# Fitting a nanobody to a BrnT family toxin

How can a nanobody grip a surface that mixes greasy side chains, exposed backbone and charges? This site, on a BrnT family toxin from an unclassified Paracoccus, spans strands, loops and a helix, and any polar group buried there must trade water for a new partner.

Target sequence: MVFGDQVFEDDNHLIIPSIREIDGEERFKVVGIVGEKLFTGVFVWRGERPRFISVRRSNKGEEKAYRTAC

Starting nanobody: EVQLVESGGGLVQPGGSLRLSCAASGVTSSYNVMGWFRQAPGKGREFVATHFLGTYNSRTNYADSVKGRFTISRDNAGNSVYLQMNSLRAEDTAVYYCLFLPISTGDDDDDDDYWGQGTQVTVSS

Modelled complex:
């Protein structure tokens, strides 16, 4: 199981907003490598620390963005 | 639909400089990767430089063959990308293509990217 903090350990991670209509709460996606695979963590900020809502394998668009940017 | 228009290509002598521009229209995502790829006659399209525009920062990446000579940048709105090409060499002769890769803030897994029509750069004595 991959925890969200592990995604942030990738020095090449990407962060973009993740906004859902219902919530209105400002959310973010962090995309990064953990153990040779790409994961996306959805989180909100609680002070200076991320609180993860979910961590999943990155989808095709997120992987392409990561590979193209790095 | 996103449309990309490149400009700034031309004929230049070795050691010269050119600045390429790429303007994107129809953009629906503020977060994206833009960049430049090039294709010389009889060769495949090769990576030159990219610029990632994210929430907190941006990141640039360059092919080894252009590091120290080429600089990628963006306008403040993020809809245009530029490539400053200095110390040009004959090997830099190619058609240069602009890339736009939108990044979804939602759950869709769309990986579509968009390419310009290309602008010719010729480095010759």
């Amino acid at each position: 199981m991959v925890f969200g903090d592990q995604v942030f350990e990738d020095d090449n991670h990407l962060i973009i907003p993740s906004i859902r209509e219902i919530d209105g709460e400002e959310r973010f996606k962090v995309v990064g490598i953990v153990g040779e695979k790409l994961f996306t963590g959805v989180f909100v900020w609680r002070g200076e620390r991320p609180r993860f809502i979910s961590v999943r394998r990155s989808n095709k668009g997120e992987e392409k963005a990561y590979r193209t940017a790095c | 639909e996103v449309q990309l228009v490149e400009s700034g290509g031309g004929l230049v002598q070795p050691g010269g400089s050119l600045r390429l521009s790429c303007a994107a229209s129809g953009v629906t995502s503020s977060y994206n990767v833009m960049g430049w790829f090039r294709q010389a006659p009889g060769k495949g399209r090769e990576f030159v430089a990219t610029h990632f525009l994210g929430t907190y920062n941006s990141r640039t990446n360059y092919a080894d063959s252009v590091k120290g000579r080429f600089t990628i940048s963006r306008d403040n709105a993020g809809n245009s990308v530029y490539l400053q090409m200095n110390s040009l060499r004959a090997e830099d002769t190619a058609v240069y293509y602009c890339l736009f890769l939108p990044i979804s803030t939602g759950d869709d897994d769309d990986d579509d990217d968009y390419w310009g029509q290309g602008t010719q750069v010729t480095v010759s004595s």

All structures and outcomes here are computed predictions, judged at the interface rather than measured. Numbering runs sequentially along each chain, without an antibody scheme. Each mutant is built from and compared with the incumbent, the best binder so far.

## CDR2 and its surroundings

Problem: Binder Thr50 hydrogen-bonds to the backbone of target Thr68, Tyr56 contacts target Ile15 and Trp45, and Arg59 and Asp108 bond to target loops. What follows from Thr50 to Trp, Tyr56 to Val, Arg59 to Tyr and Asp108 to His?

Solution: The mutant is predicted to bind far worse. No reliable pose emerges. Crowding by tryptophan or lost aromatic packing could be responsible, but no mutation is isolated.

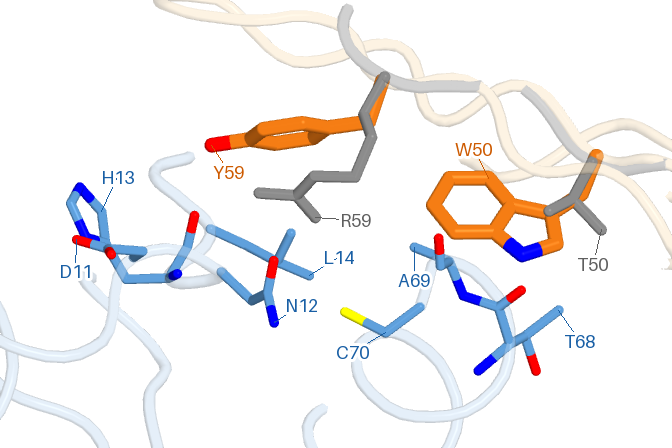
Arg59 to Tyr and Thr50 to Trp, overlaid on the earlier pose near target Asn12, His13 and Thr68, with old side chains gray, new ones orange and target residues blue. The close-ups each come from a single predicted structure, whose polar contacts are dashed; a bond that most other predictions lack is treated as absent in the text.

Problem: In CDR1, binder Val33 rests against Thr68 of the target helix. How does Val33 to Ser fare?

Solution: It underperforms badly in silico. The complex has no dependable geometry, perhaps because small, polar serine cannot replace valine's nonpolar packing.

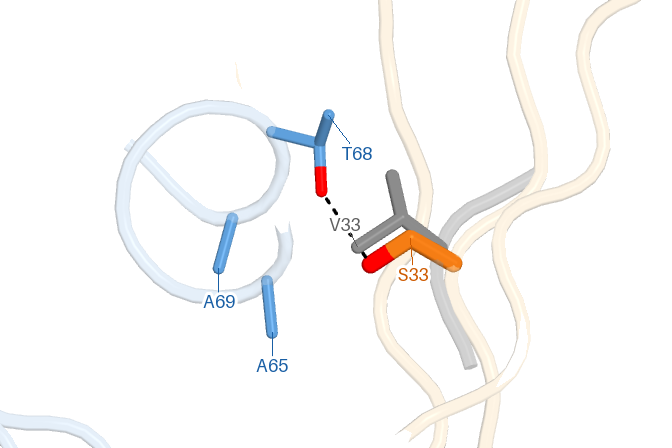
Val33 to Ser beside target Ala65, Thr68 and Ala69.

Problem: Binder Phe52 covers target Leu14, Ile16 and Ala69, while Gly54 grazes target Ile15, Thr55 bonds to its backbone and Tyr56 packs against it. What do Phe52 to Ile, Gly54 to Lys, Thr55 to Val and Tyr56 to Met do together?

Solution: They are predicted to diminish binding greatly. The model finds no convincing placement. Removing aromatic rings and a flexible glycine may disrupt the loop, though the causes cannot be separated.

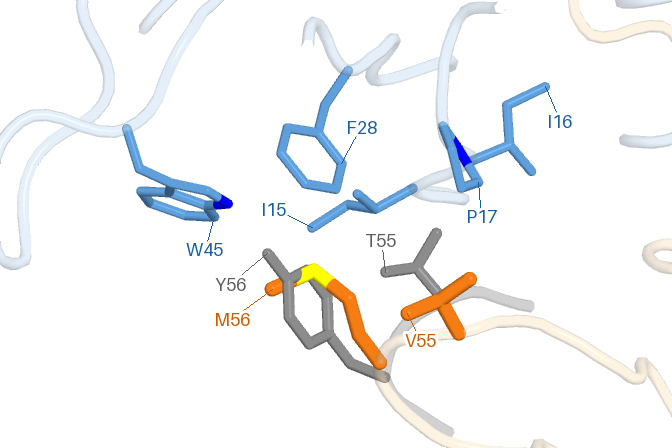
Thr55 to Val and Tyr56 to Met near target Ile15, Phe28 and Trp45.

Problem: Binder Thr50 bonds to the backbone of target Thr68, a residue that binder Leu99 only brushes. What about Thr50 to Leu with Leu99 to Arg?

Solution: This mutant is predicted to bind much worse. Its pose is uncertain. Losing a hydroxyl or forcing a bulky charge against the helix might each be costly.

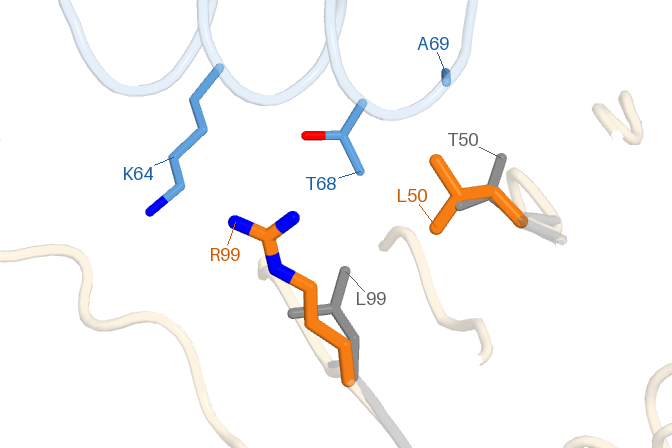
Thr50 to Leu and Leu99 to Arg, overlaid on the earlier pose near target Lys64, Thr68 and Ala69.

Problem: Binder Thr55 hydrogen-bonds to the backbone of target Ile15 and packs against that residue and target Phe28. What does Thr55 to Pro do?

Solution: It is predicted to diminish binding. Proline contacts target Ile15, Ile16 and Pro17 but has neither a backbone NH nor a hydroxyl to donate. Here the new packing apparently fails to repay the lost bonds and Phe28 contact.

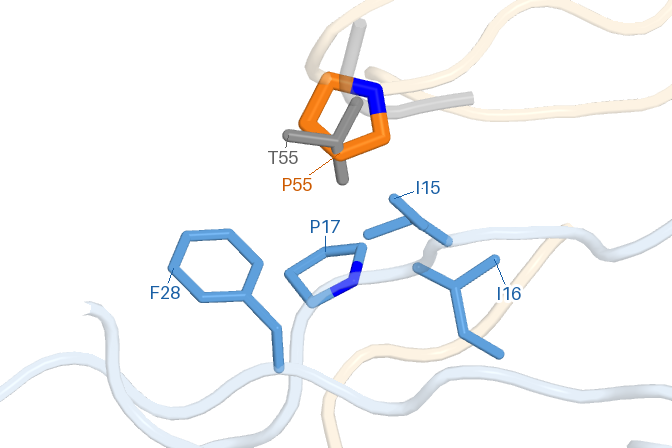
Thr55 to Pro among target Ile15, Ile16, Pro17 and Phe28.

Problem: Binder Tyr31 touches target Ile16 and Pro17, Thr55 bonds to target Ile15, Arg59 to the target's Asn12 and His13 backbone, and Asp111 meets target Lys60 and Lys64. How does Thr55 to Pro fare alongside Tyr31 to Phe, Arg59 to Leu and Asp111 to Tyr?

Solution: The mutant outperforms in silico and becomes the incumbent. Phe31 keeps target Pro17, Pro55 now also reaches target Phe28, Leu59 packs against target Asn12 and Leu14, and Tyr111 against target Gly61 and Ala65. Binder Asn57 gains bonds to the target's His13 and Ile15 backbone, possibly compensating for proline. No single mutation can claim the gain.

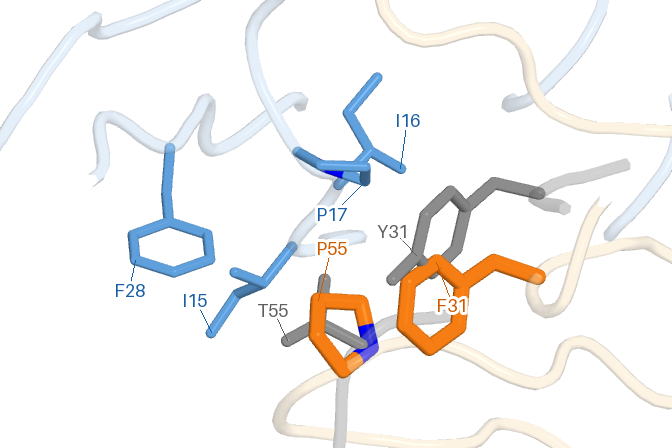
Thr55 to Pro and Tyr31 to Phe near target Ile15, Ile16, Pro17 and Phe28.

## CDR3 and the CDR2 turn

Problem: Binder Asp107 makes only glancing contact with target Asn59. What is the effect of Asp107 to Phe?

Solution: Predicted binding is essentially unchanged, and the incumbent stays. The ring finds no lasting partner, so its nonpolar surface probably goes unused.

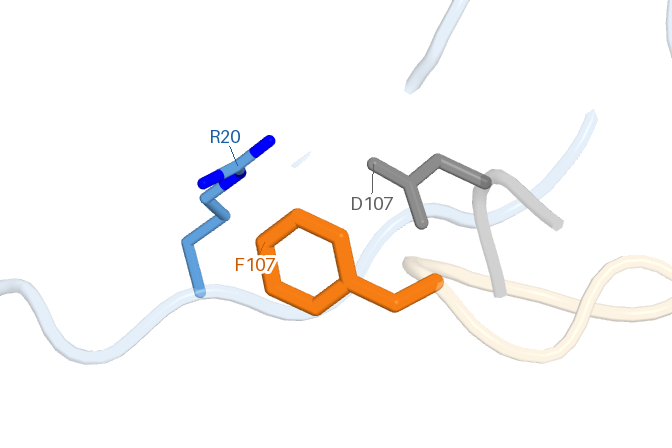
Asp107 to Phe near target Arg20, with the old binder overlaid on the new pose.

Problem: Binder Ile103 packs against target Ile16 and Ala65. How does Ile103 to Ala compare?

Solution: The mutant is predicted to bind far worse. No trustworthy pose remains. Isoleucine appears to bridge strand and helix, a gap that a methyl group probably cannot fill.

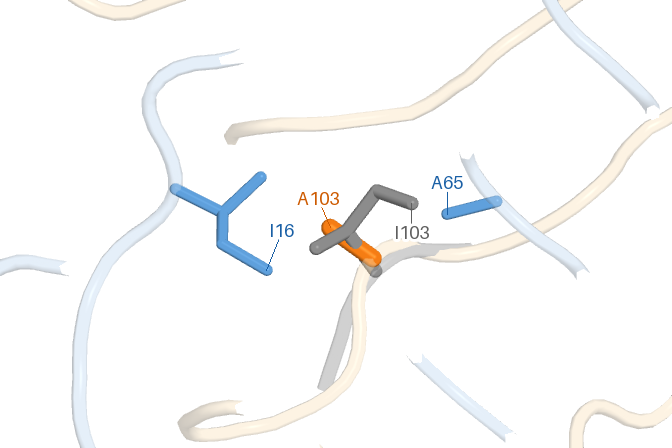
Ile103 to Ala, overlaid on the earlier pose beside target Ile16 and Ala65.

Problem: Binder Pro55 contacts target Ile15, Ile16, Pro17 and Phe28, and Tyr56 contacts target Ile15, Phe28 and Trp45, hydrogen-bonding to the last. What follows from Pro55 to Thr with Tyr56 to Pro?

Solution: The pair sharply underperforms in silico. Thr55 retains only target Pro17, Pro56 only target Ile15, and binder Asn57 loses its bonds to the target backbone. The turn seems to lose its fit, through either mutation or both.

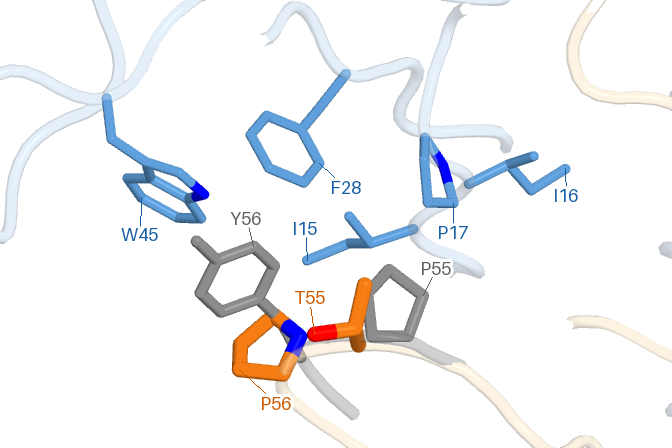
Pro55 to Thr and Tyr56 to Pro near target Ile15, Pro17, Phe28 and Trp45.

Problem: With binder Pro55 still against that same target patch, what does Pro55 to Leu do?

Solution: It is predicted to diminish binding severely. Leucine restores a backbone bond to target Ile15 and touches target Phe28, but gives up the other packing, and binder Asn57 releases Ile15. In this incumbent, proline's compact shape seems worth more than the bond.

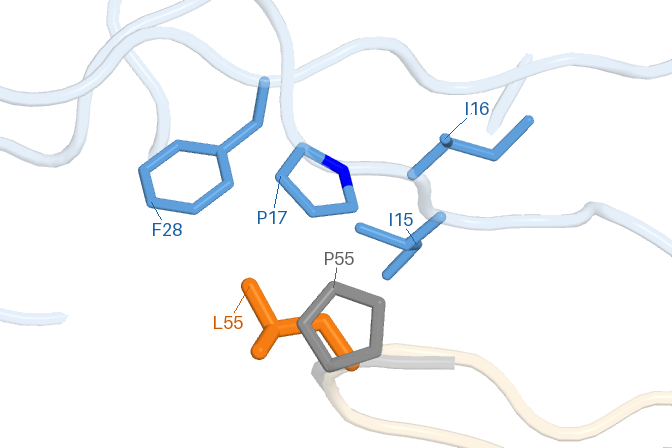
Pro55 to Leu among target Ile15, Ile16, Pro17 and Phe28.

Problem: Binder Pro102 has no persistent target contact. What happens with Pro102 to Glu?

Solution: The mutation is predicted to boost binding and is carried forward. Glutamate has no steady partner either, so direct contacts do not explain the gain. Binder Leu101 regains target Ala65 and binder Tyr111 reaches target Ile16, suggesting that the loop settles differently without proline.

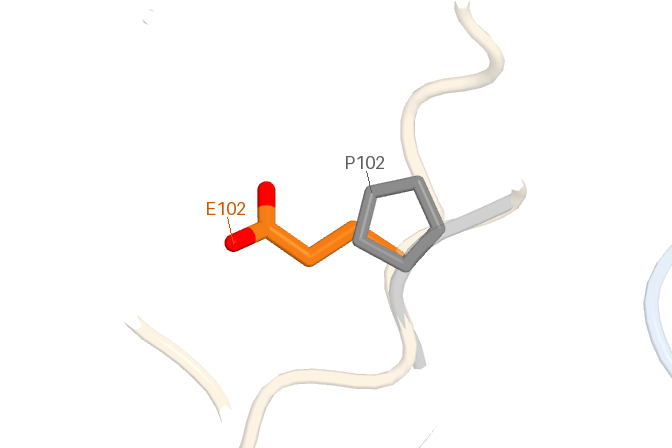
Pro102 to Glu, with no target residue near enough to draw.

## The binder residue facing target Leu14 and Ile16

Problem: Binder Phe52 lies against target Leu14 and Ile16. How does Phe52 to Pro fare?

Solution: It is predicted to bind much worse. The model cannot place it with confidence. Proline removes the broad ring and may also distort the binder's backbone.

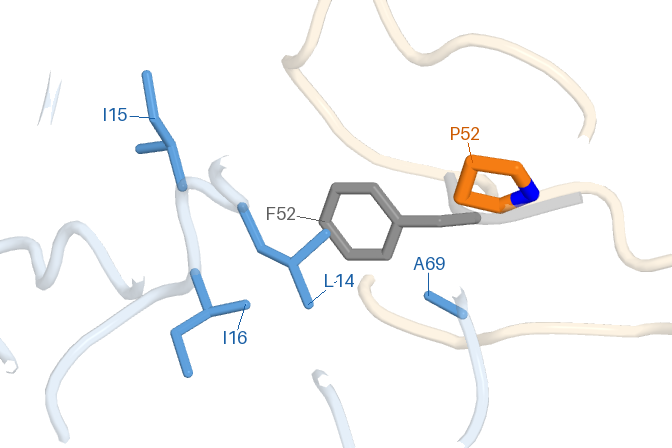
Phe52 to Pro, overlaid on the earlier pose near target Leu14, Ile16 and Ala69.

Problem: Binder Phe52 covers those same residues, while Asp113 packs against target Lys64 and forms a salt bridge with it. What about Phe52 to Val with Asp113 to Glu?

Solution: The mutant underperforms in silico. Glutamate preserves the salt bridge, but valine reaches only target Leu14, and binder Phe31 picks up target Leu14, Ile16 and Ala65. The smaller valine is a plausible cause, though it is not tested alone.

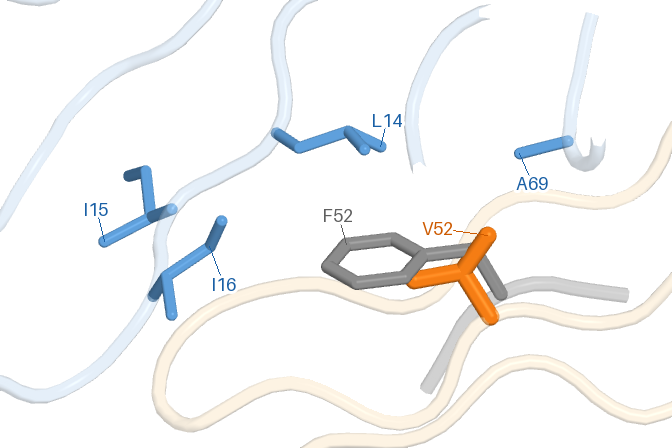
Phe52 to Val beside target Leu14, Ile16 and Ala69.

Problem: What does Phe52 to Tyr do, adding a hydroxyl to the binder ring that covers target Leu14 and Ile16?

Solution: This mutant is predicted to bind worse. Tyrosine keeps the packing and bonds to the backbone of target Ile15, while binder Tyr56 loses its bond to target Trp45. Burying the hydroxyl may cost more than its bond returns.

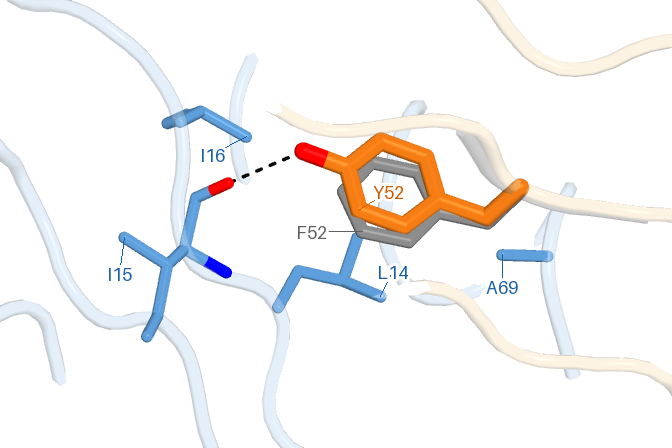
Phe52 to Tyr beside target Leu14, Ile15 and Ile16.

## CDR3 along the helix and strands

Problem: Binder Leu101 lies along target Lys64, Ala65 and Thr68. What is the effect of Leu101 to Gln?

Solution: It is predicted to diminish binding greatly. Glutamine hydrogen-bonds to target Thr68 but loses target Ala65. Despite new bonds elsewhere, this helix face seems to prefer nonpolar cover.

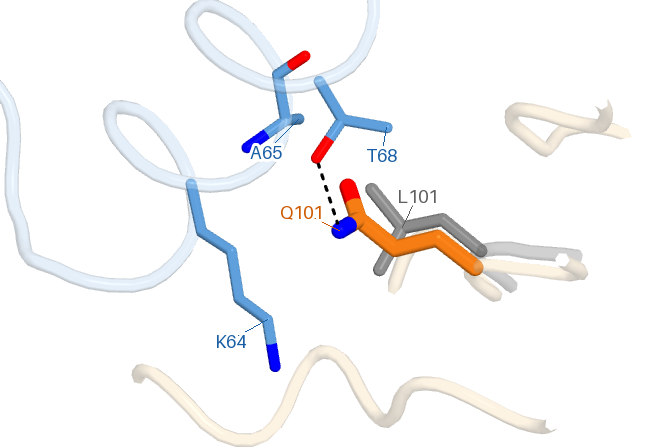
Leu101 to Gln against target Lys64, Ala65 and Thr68.

Problem: Binder Ser104 has no stable target contact in the incumbent. How does Ser104 to Arg compare?

Solution: The two perform about equally in silico, so serine stays. Arginine also finds no regular partner and probably remains in solvent.

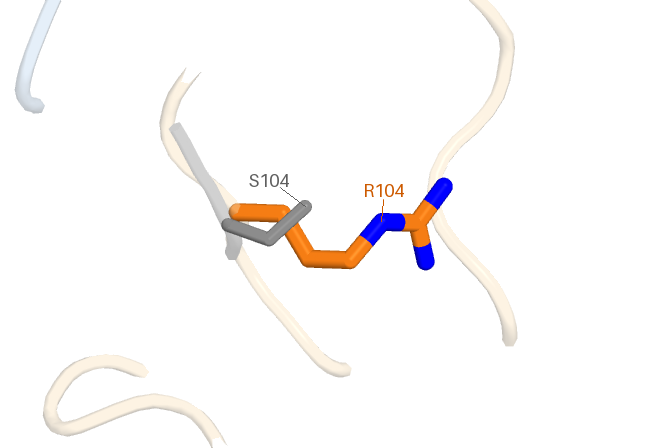
Ser104 to Arg, with no target residue within drawing range.

Problem: Binder Thr105 touches target Pro17, while Asp109 hydrogen-bonds to target Asn59 and the backbone of target Gly61. What follows from Thr105 to Trp with Asp109 to Asn?

Solution: The mutant is predicted to bind better and becomes the incumbent. Tryptophan spreads across target Pro17, Ser18, Ile19, Arg20, Glu26 and Phe28, and binder Gly106 and Asp107 gain bonds to target Ser18. Asn109 only skims target Gly61. The broad indole is the likelier contributor, although neither mutation is isolated.

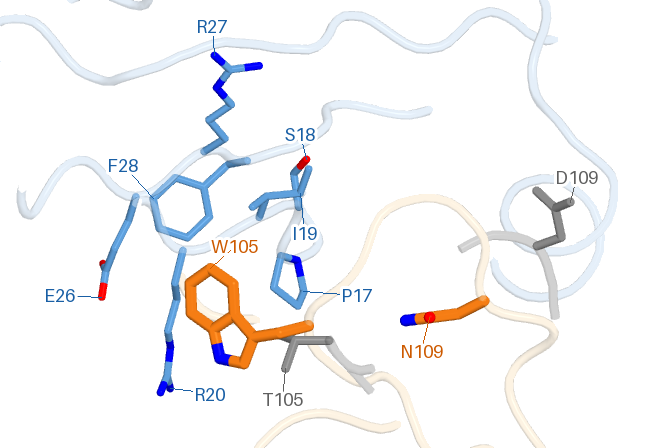
Thr105 to Trp and Asp109 to Asn, with target Pro17 through Arg20, Glu26 and Phe28.

## What this target wants

The overall best design carries Tyr31 to Phe, Thr55 to Pro, Arg59 to Leu, Pro102 to Glu, Thr105 to Trp, Asp109 to Asn and Asp111 to Tyr. It has a confidently modelled interface and is predicted to bind far better than the starting nanobody.

Final sequence: EVQLVESGGGLVQPGGSLRLSCAASGVTSSFNVMGWFRQAPGKGREFVATHFLGPYNSLTNYADSVKGRFTISRDNAGNSVYLQMNSLRAEDTAVYYCLFLEISWGDDNDYDDYWGQGTQVTVSS

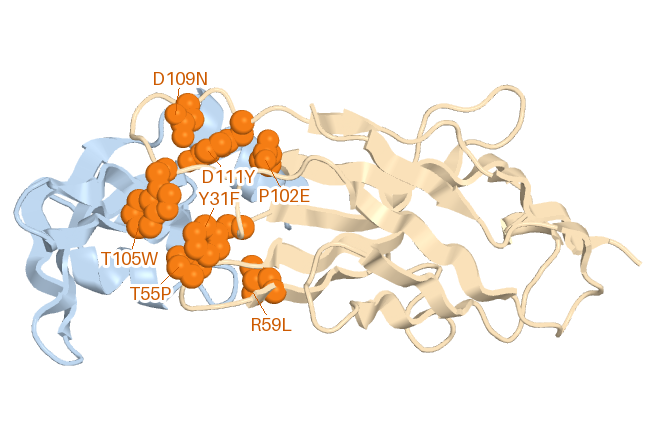
The final complex, with the target pale blue, the binder pale orange and side chains that differ from the start as orange spheres.

The predictions favor closely fitted nonpolar side chains at the core: binder Phe52 and Ile103 around target Ile16, and binder Val33 and Leu101 on the helix. They favor compact Pro55 in its accompanying set of mutations, with aromatic Tyr56 beside target Trp45 and, less certainly, broad Trp105 across the strands.

Polar groups in the favored design have defined partners: binder Thr50 and Asn57 bond to target backbone, and binder Asp113 pairs with target Lys64. Binder positions 104 and 107 tolerate the substitutions tried, without predicted gain.

The predictions argue against shrinking the core side chains, trading their packing for a hydrogen bond, or adding polarity at binder positions 33, 52 and 101. Bulk at binder position 50 is also suspect, though tested only in combination.